# Nanobody mutations against a DsrH/TusB sulfur relay protein

The target is a DsrH/TusB family sulfur relay protein from Kangiella.

Target sequence: MKTLYILNNPQLFNQCSSAMNEEDALLLIENAVLLSDQLEPRPNYFVLEEDLIARGLNNNLEWQTKNYEGFVQLTLDCDKSVSWL

Starting nanobody, numbered sequentially along the chain: QVQLVESGGGLVQAGGSLRLSCAASGYISRILGMGWYRQAPGKERELVAGIMVRSGSTYYADSVKGRFTISRDNAKNTVYLQMNSLKPEDTAVYYCAALVDLGDVLLYWGQGTQVTVSS

Here is the predicted structure of the unmutated complex.
Amino acid sequence: MKTLYILNNPQLFNQCSSAMNEEDALLLIENAVLLSDQLEPRPNYFVLEEDLIARGLNNNLEWQTKNYEGFVQLTLDCDKSVSWL
Amino acid sequence: QVQLVESGGGLVQAGGSLRLSCAASGYISRILGMGWYRQAPGKERELVAGIMVRSGSTYYADSVKGRFTISRDNAKNTVYLQMNSLKPEDTAVYYCAALVDLGDVLLYWGQGTQVTVSS
């Protein structure tokens, strides 16, 4: 089972990550995109491009970005999703 | 629950315009994004345009950039797809879709509306 975790609150990252299995995916949205500047990238970690741009963080980050199409595709690729707000 | 009702499809000549509407009802405060997909006969359903509700950021497929515009009326919870310079290749059933957060994020679909572009 592969779960998409959607995080918008950077203060909840430790709780969110502790709930994840290795096969799960993480998408940072809204203010949580700030974590992409602080944490090491992983193959299953993604950040929403639109929210990076809105915060002036669209530089050459090592994190994988997703736009709206990518967000939709992540929800379809995972068996379920959980909002960690 | 979220319900999506599309309207505005029809028959139009190549080069013409149509405006599609999608009205959302139910738990509309839980909608994260809305968009339009299309499916031509014998083809897979493809994302055409999308809009993130809170940021207003938009996405367009390369095949429609510069011709289609997605917009949202916040007061009515309605999403529009303005389709200009229509081509026969745009002929498809157009579906409204919404990403909805009900503790689990799910993609909800409308019933579809036919757009036919004659040459």

Every structure and binding effect here comes from computation, not measurement.

## The binder's CDR3 base, CDR1 and CDR2

Round 1. Could you tell me whether Ala97Gly improves this binder's predicted affinity?

Prediction: Yes, affinity improves. Neither residue holds a steady target contact from this spot at the base of CDR3. Elsewhere, binder Ser55 gains a hydrogen bond to target Asp51, and binder Val105 bonds backbone to backbone with target Ser81. Removing the methyl group may let the loops settle differently. This variant becomes the incumbent, the best design so far and the basis for further mutations.

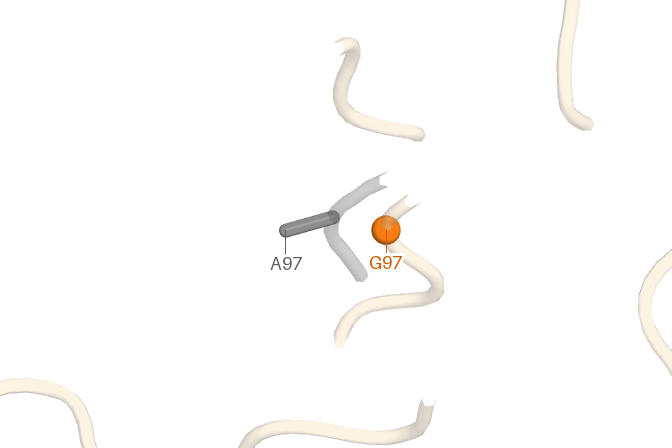
Ala97Gly, with no target residue near enough to draw; close-ups show the old side chain gray, the new one orange and target residues blue. Throughout, dashed lines are the polar contacts of just the one model drawn; some don't hold up in repeat predictions, and the text doesn't count them.

Round 2. How does Leu32Tyr + Asp101Asn look for modelled binding?

Prediction: Poor; binding deteriorates. In CDR1, Leu32 only grazes target Phe71, whereas tyrosine rests against both Phe71 and Ile29. In CDR3, asparagine keeps Asp101's hydrogen bond to target Ser83 but gives up the charge. Binder Ser55 and Ser57 lose hydrogen bonds. This round alone cannot apportion the blame, and the incumbent stays.

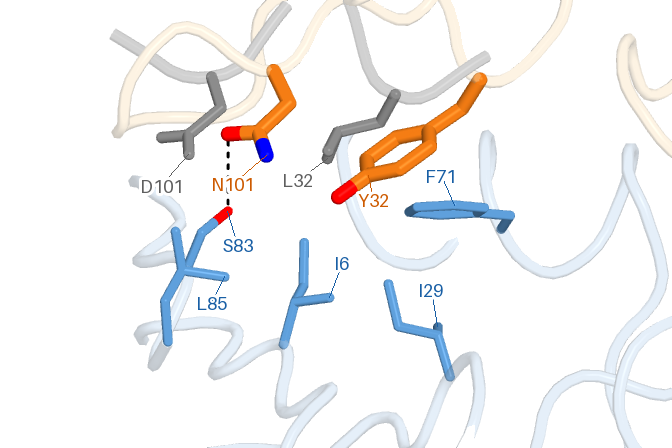
Leu32Tyr + Asp101Asn beside target Ile29, Phe71 and Ser83.

Round 3. Which predicted tag fits Met52Gln: better, worse or tie?

Prediction: Worse, by a wide margin. Met52 in CDR2 lies against target Leu48, Tyr68 and Phe71, and with glutamine the complex cannot be modelled reliably. The two are similar in length, so the likely problem is a polar amide in a hydrophobic patch.

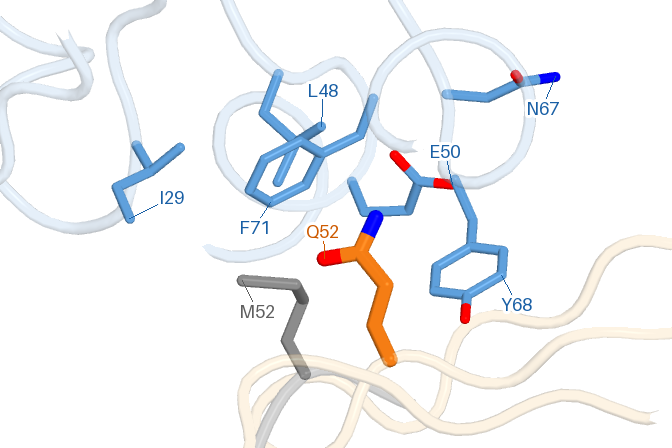
Met52Gln among target Leu48, Tyr68 and Phe71.

Round 4. What is your best estimate: does Leu32Asp + Gly50Pro strengthen, weaken or preserve binding?

Prediction: Weakens it greatly, by this estimate. Binder Leu32 and Gly50, the latter in CDR2, lightly touch target Phe71 and Tyr68 respectively, and the variant finds no convincing binding position. Aspartate brings charge toward a nonpolar ring, while proline adds bulk and constrains the backbone. Either could be responsible.

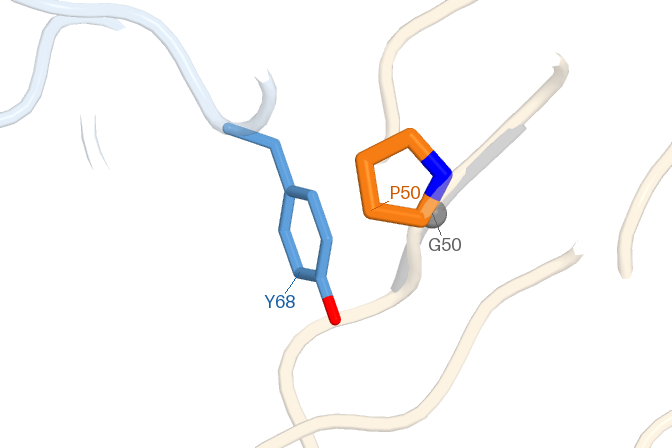
Gly50Pro near target Tyr68, with the variant laid onto the earlier design's pose.

## Around target Glu50, Glu69 and Ser81

Round 5. Is Ser57Arg + Leu107Met expected to be a weaker or stronger partner for the target?

Prediction: Weaker, it appears. Ser57 in CDR2 touches target Glu50 and hydrogen-bonds to its backbone. Arginine keeps the contact but loses the bond, and forms no salt bridge despite its charge. In CDR3, methionine meets target Val72 more fully than Leu107 does, while binder Met52 loses target Leu48. Neither mutation can be singled out.

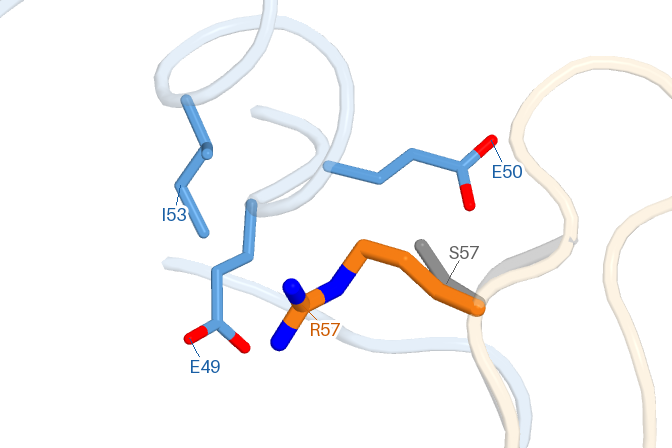
Ser57Arg near target Glu49, Glu50 and Ile53, with the old binder laid onto the new pose.

Round 6. Does Tyr59Leu make the modelled binder–target association less stable?

Prediction: Yes, association becomes less stable. Tyr59 in CDR2 covers target Asn67, Tyr68 and Glu69 and hydrogen-bonds to Glu69. Leucine keeps the first two but loses Glu69 altogether, probably because it is shorter and lacks a broad ring. New CDR3 contacts with target Ser81 and Ser83 do not compensate.

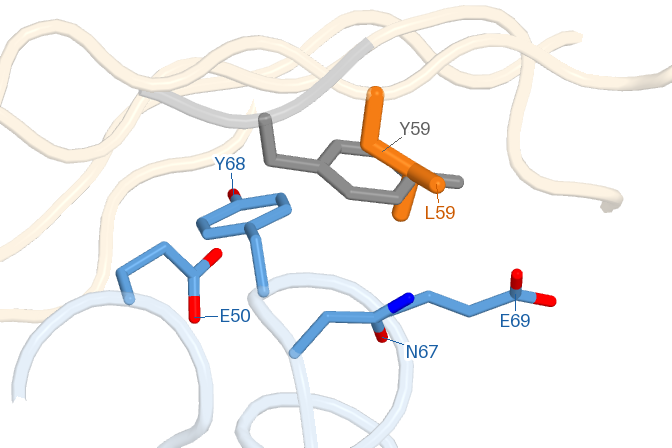
Tyr59Leu beside target Asn67, Tyr68 and Glu69.

Round 7. Would you kindly say whether Asp104Asn improves predicted affinity?

Prediction: No, affinity is about steady. Asp104 in CDR3 leans against target Lys80. Asparagine does too, and adds hydrogen bonds to the side chain and backbone of target Ser81. These bring no clear benefit, perhaps because exposed polar groups bond to water about as well. The incumbent keeps aspartate.

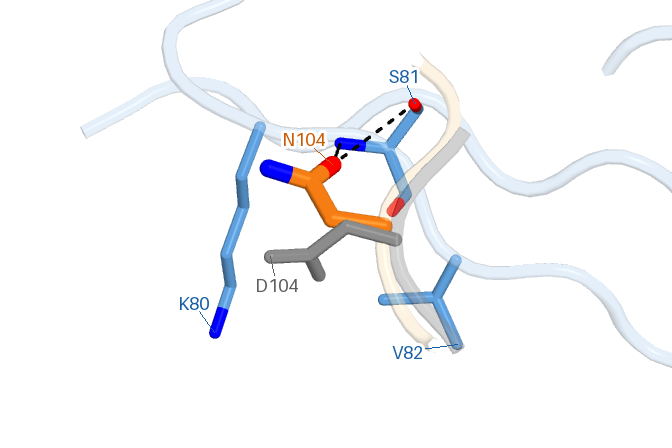
Asp104Asn beside target Lys80, Ser81 and Val82.

Round 8. How does Tyr59Trp look for computed binding?

Prediction: Unremarkable, with binding essentially unchanged. Tryptophan covers target Asn67, Tyr68 and Glu69 as tyrosine does, but without the hydrogen bond to Glu69. Set beside the leucine result, this suggests that aromatic coverage matters more than that bond. Tyrosine stays.

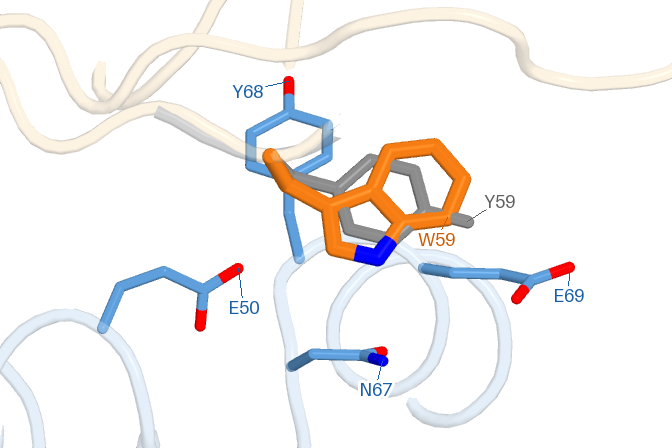
Tyr59Trp beside target Asn67, Tyr68 and Glu69.

## Facing the target helix from Tyr68 to Leu76

Round 9. Would you tag Gly33Val + Leu99Ile as a predicted better, worse or tie?

Prediction: Much worse. Gly33 in CDR1 brushes target Tyr68, while Leu99 in CDR3 presses against Tyr68 and Phe71. No dependable complex emerges for the variant. Both new side chains branch next to the backbone and might crowd these rings, but their effects are not separated.

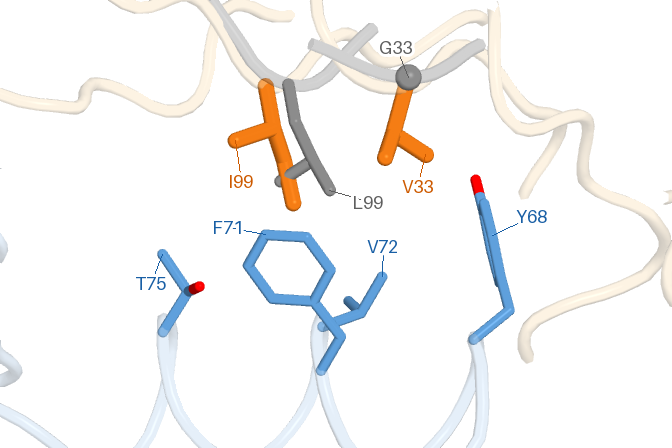
Gly33Val + Leu99Ile facing target Tyr68, Phe71, Val72 and Thr75.

Round 10. By your best estimate, does Gly35Arg strengthen, weaken or preserve binding?

Prediction: Weakens it sharply, by this estimate. Gly35 in CDR1 just reaches target Tyr68, and with arginine the binder's placement becomes uncertain. A long, charged side chain probably has no room here.

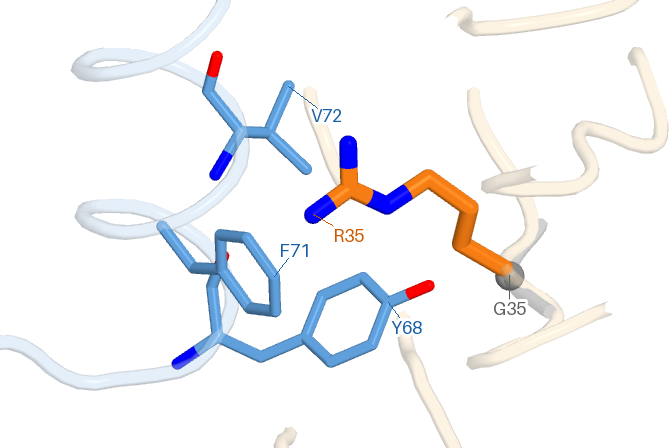
Gly35Arg near target Tyr68, Phe71 and Val72, with the variant laid onto the earlier design's pose.

Round 11. Is Gly35Thr a weaker or stronger partner in the model?

Prediction: Weaker, it appears. The setback is smaller than with arginine, but glycine's light touch on target Tyr68 again gives way to an unreliable complex. Since even a modest, neutral side chain does harm, space seems to be the constraint.

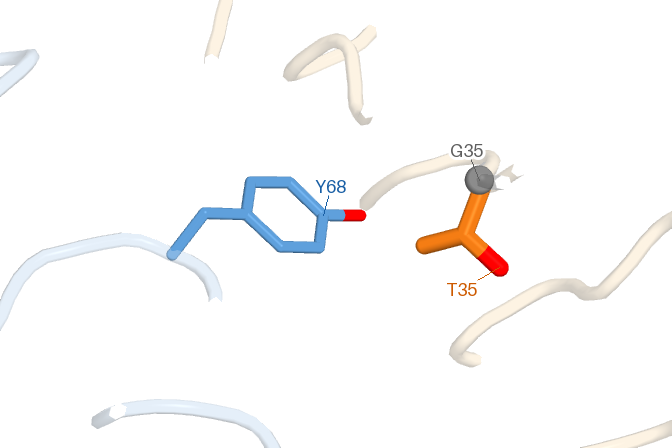
Gly35Thr near target Tyr68.

Round 12. Does Asp101Ile + Leu107Arg make the predicted association less stable?

Prediction: Yes, it becomes less stable. Binder Asp101 hydrogen-bonds to target Ser83 and binder Leu107 skims target Val72, whereas the variant has no trustworthy bound arrangement. Isoleucine cannot make that bond, and arginine puts charge beside a nonpolar surface. Either or both may contribute.

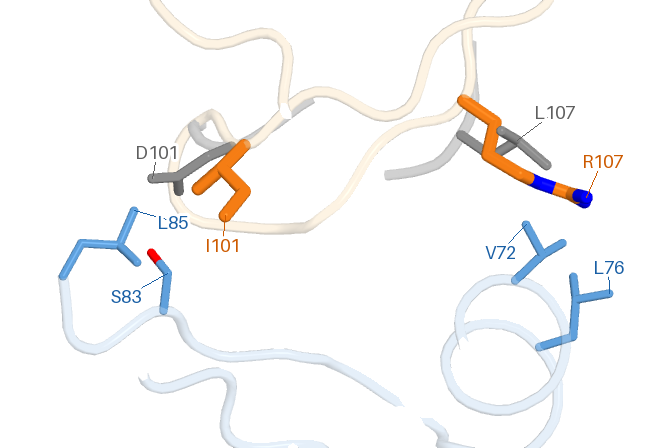
Asp101Ile + Leu107Arg near target Val72, Leu76, Ser83 and Leu85.

Round 13. Could you tell me whether Gly50Tyr improves modelled affinity?

Prediction: No, affinity drops steeply. Binder Gly50 makes only slight contact with target Tyr68, and the tyrosine variant cannot be placed with confidence. The new ring probably takes space that Tyr68 needs, a reading that also fits the proline variant.

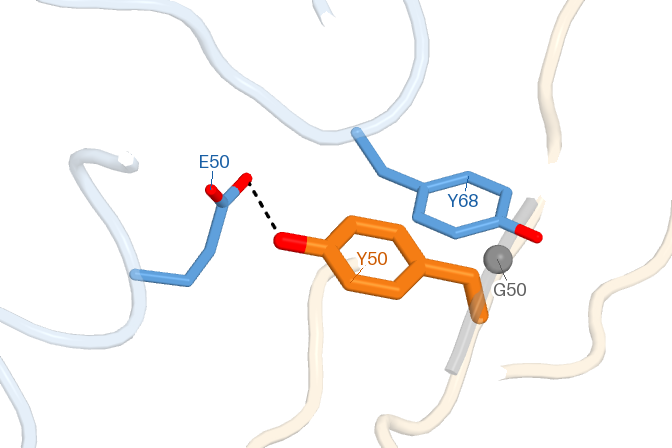
Gly50Tyr near target Glu50 and Tyr68.

## Target Phe71 and the edges of the interface

Round 14. How does Leu32Tyr alone look for predicted binding?

Prediction: Promising: binding improves. Where leucine merely grazes target Phe71, tyrosine nestles against Ile6, Ile29 and Phe71 and hydrogen-bonds to Ser83. A large ring with a polar tip seems well suited to this hydrophobic patch bordered by serine. Binder Arg30 also gains a salt bridge to target Glu30, and binder Leu99 reaches target Thr75.

Round 2 starts from the same incumbent and differs only by Asp101Asn, which points to that mutation as the liability there, although its retained hydrogen bond leaves the reason unclear. Leu32Tyr joins Ala97Gly in the new incumbent.

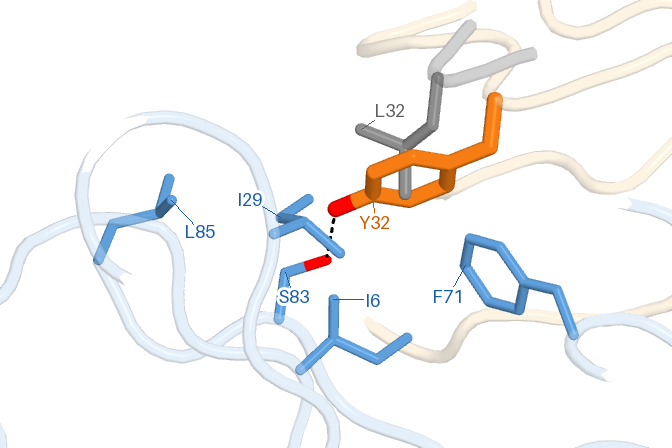
Leu32Tyr among target Ile6, Ile29, Phe71 and Ser83.

Round 15. Which predicted tag belongs on Leu107Ala: better, worse or tie?

Prediction: Far worse. In this incumbent, binder Leu107 sits against target Leu76, and the alanine variant yields no credible complex. A methyl group is probably too short to maintain the hydrophobic contact with the helix or to support CDR3.

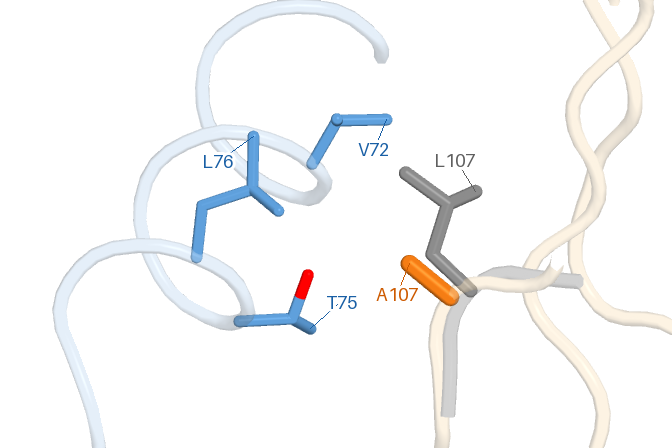
Leu107Ala facing target Val72, Thr75 and Leu76.

Round 16. Would you estimate that Ser57Leu + Leu106Lys strengthens, weakens or preserves binding?

Prediction: Strengthens, by this estimate. Leucine at binder position 57 lies against target Glu50, as serine does, possibly covering more of its carbon chain. Position 106 in CDR3 has no steady target contact before or after. Elsewhere, binder Met52 regains target Leu48, binder Leu107 meets target Val72 and binder Asp104 bonds to the backbone of target Ser81, while the Arg30 salt bridge disappears. Credit cannot be divided, and both mutations enter the incumbent.

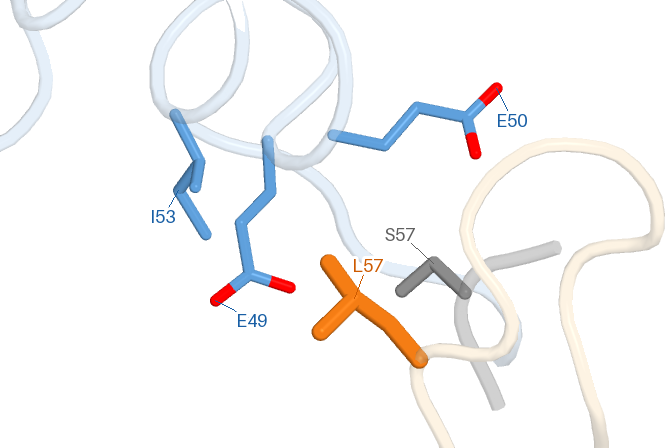
Ser57Leu near target Glu49, Glu50 and Ile53.

Round 17. Is Tyr32Ile expected to be a weaker or stronger partner?

Prediction: Much weaker, it appears. Binder Tyr32 spans target Ile29 and Phe71, while isoleucine reaches only Phe71. Binder Gly35 also loses its backbone hydrogen bond to target Tyr68, and binder Leu99 and Leu107 lose target Thr75 and Val72. As with leucine, hydrophobic character without the ring's reach seems insufficient.

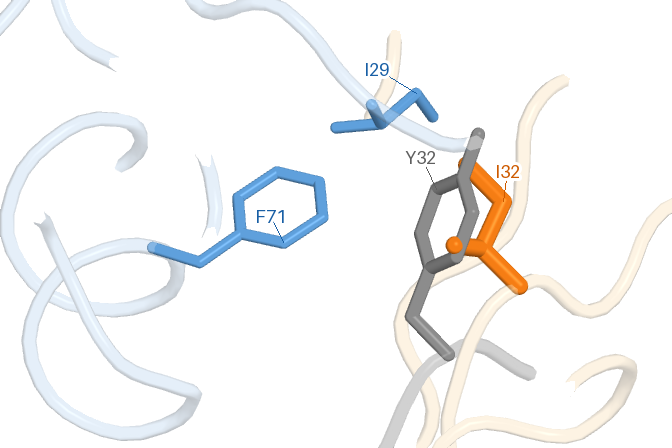
Tyr32Ile beside target Ile29 and Phe71.

## What the target wants from a binder

The best design overall is the round 16 incumbent, Leu32Tyr + Ser57Leu + Ala97Gly + Leu106Lys. It is predicted to bind far better than the starting nanobody, with a confidently modelled interface.

Final sequence: QVQLVESGGGLVQAGGSLRLSCAASGYISRIYGMGWYRQAPGKERELVAGIMVRSGLTYYADSVKGRFTISRDNAKNTVYLQMNSLKPEDTAVYYCGALVDLGDVKLYWGQGTQVTVSS

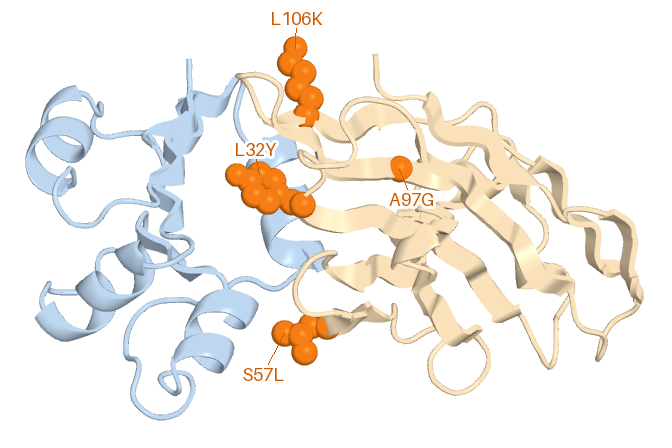
The final complex, with the target pale blue, the binder pale orange and side chains that differ from the start as orange spheres.

The predictions favor hydrophobic cover for target Tyr68, Phe71, Val72 and their neighbors. On the binder, that means tyrosine at 32 to span target Ile29 and Phe71, methionine at 52, tyrosine or tryptophan at 59, and leucine at 107. Leu99 also lies on this helix, though it is never mutated alone. Close to target Tyr68, the predictions favor glycine at binder positions 35 and 50. Glycine at 97 also helps, apparently indirectly.

At the polar edges, they favor aspartate at binder position 101 facing target Ser83, and accept aspartate or asparagine at 104 beside target Lys80 and Ser81. In the final model, binder Arg54 forms salt bridges with target Glu50 and Asp51, an untested feature, while Leu57 and Lys106 are supported only as a pair.

The predictions advise against bulk at binder positions 35 and 50, a polar amide at 52, smaller aliphatic side chains in place of the rings at 32 and 59, and trimming 107 to alanine. They also caution against assuming that an extra hydrogen bond makes a better design.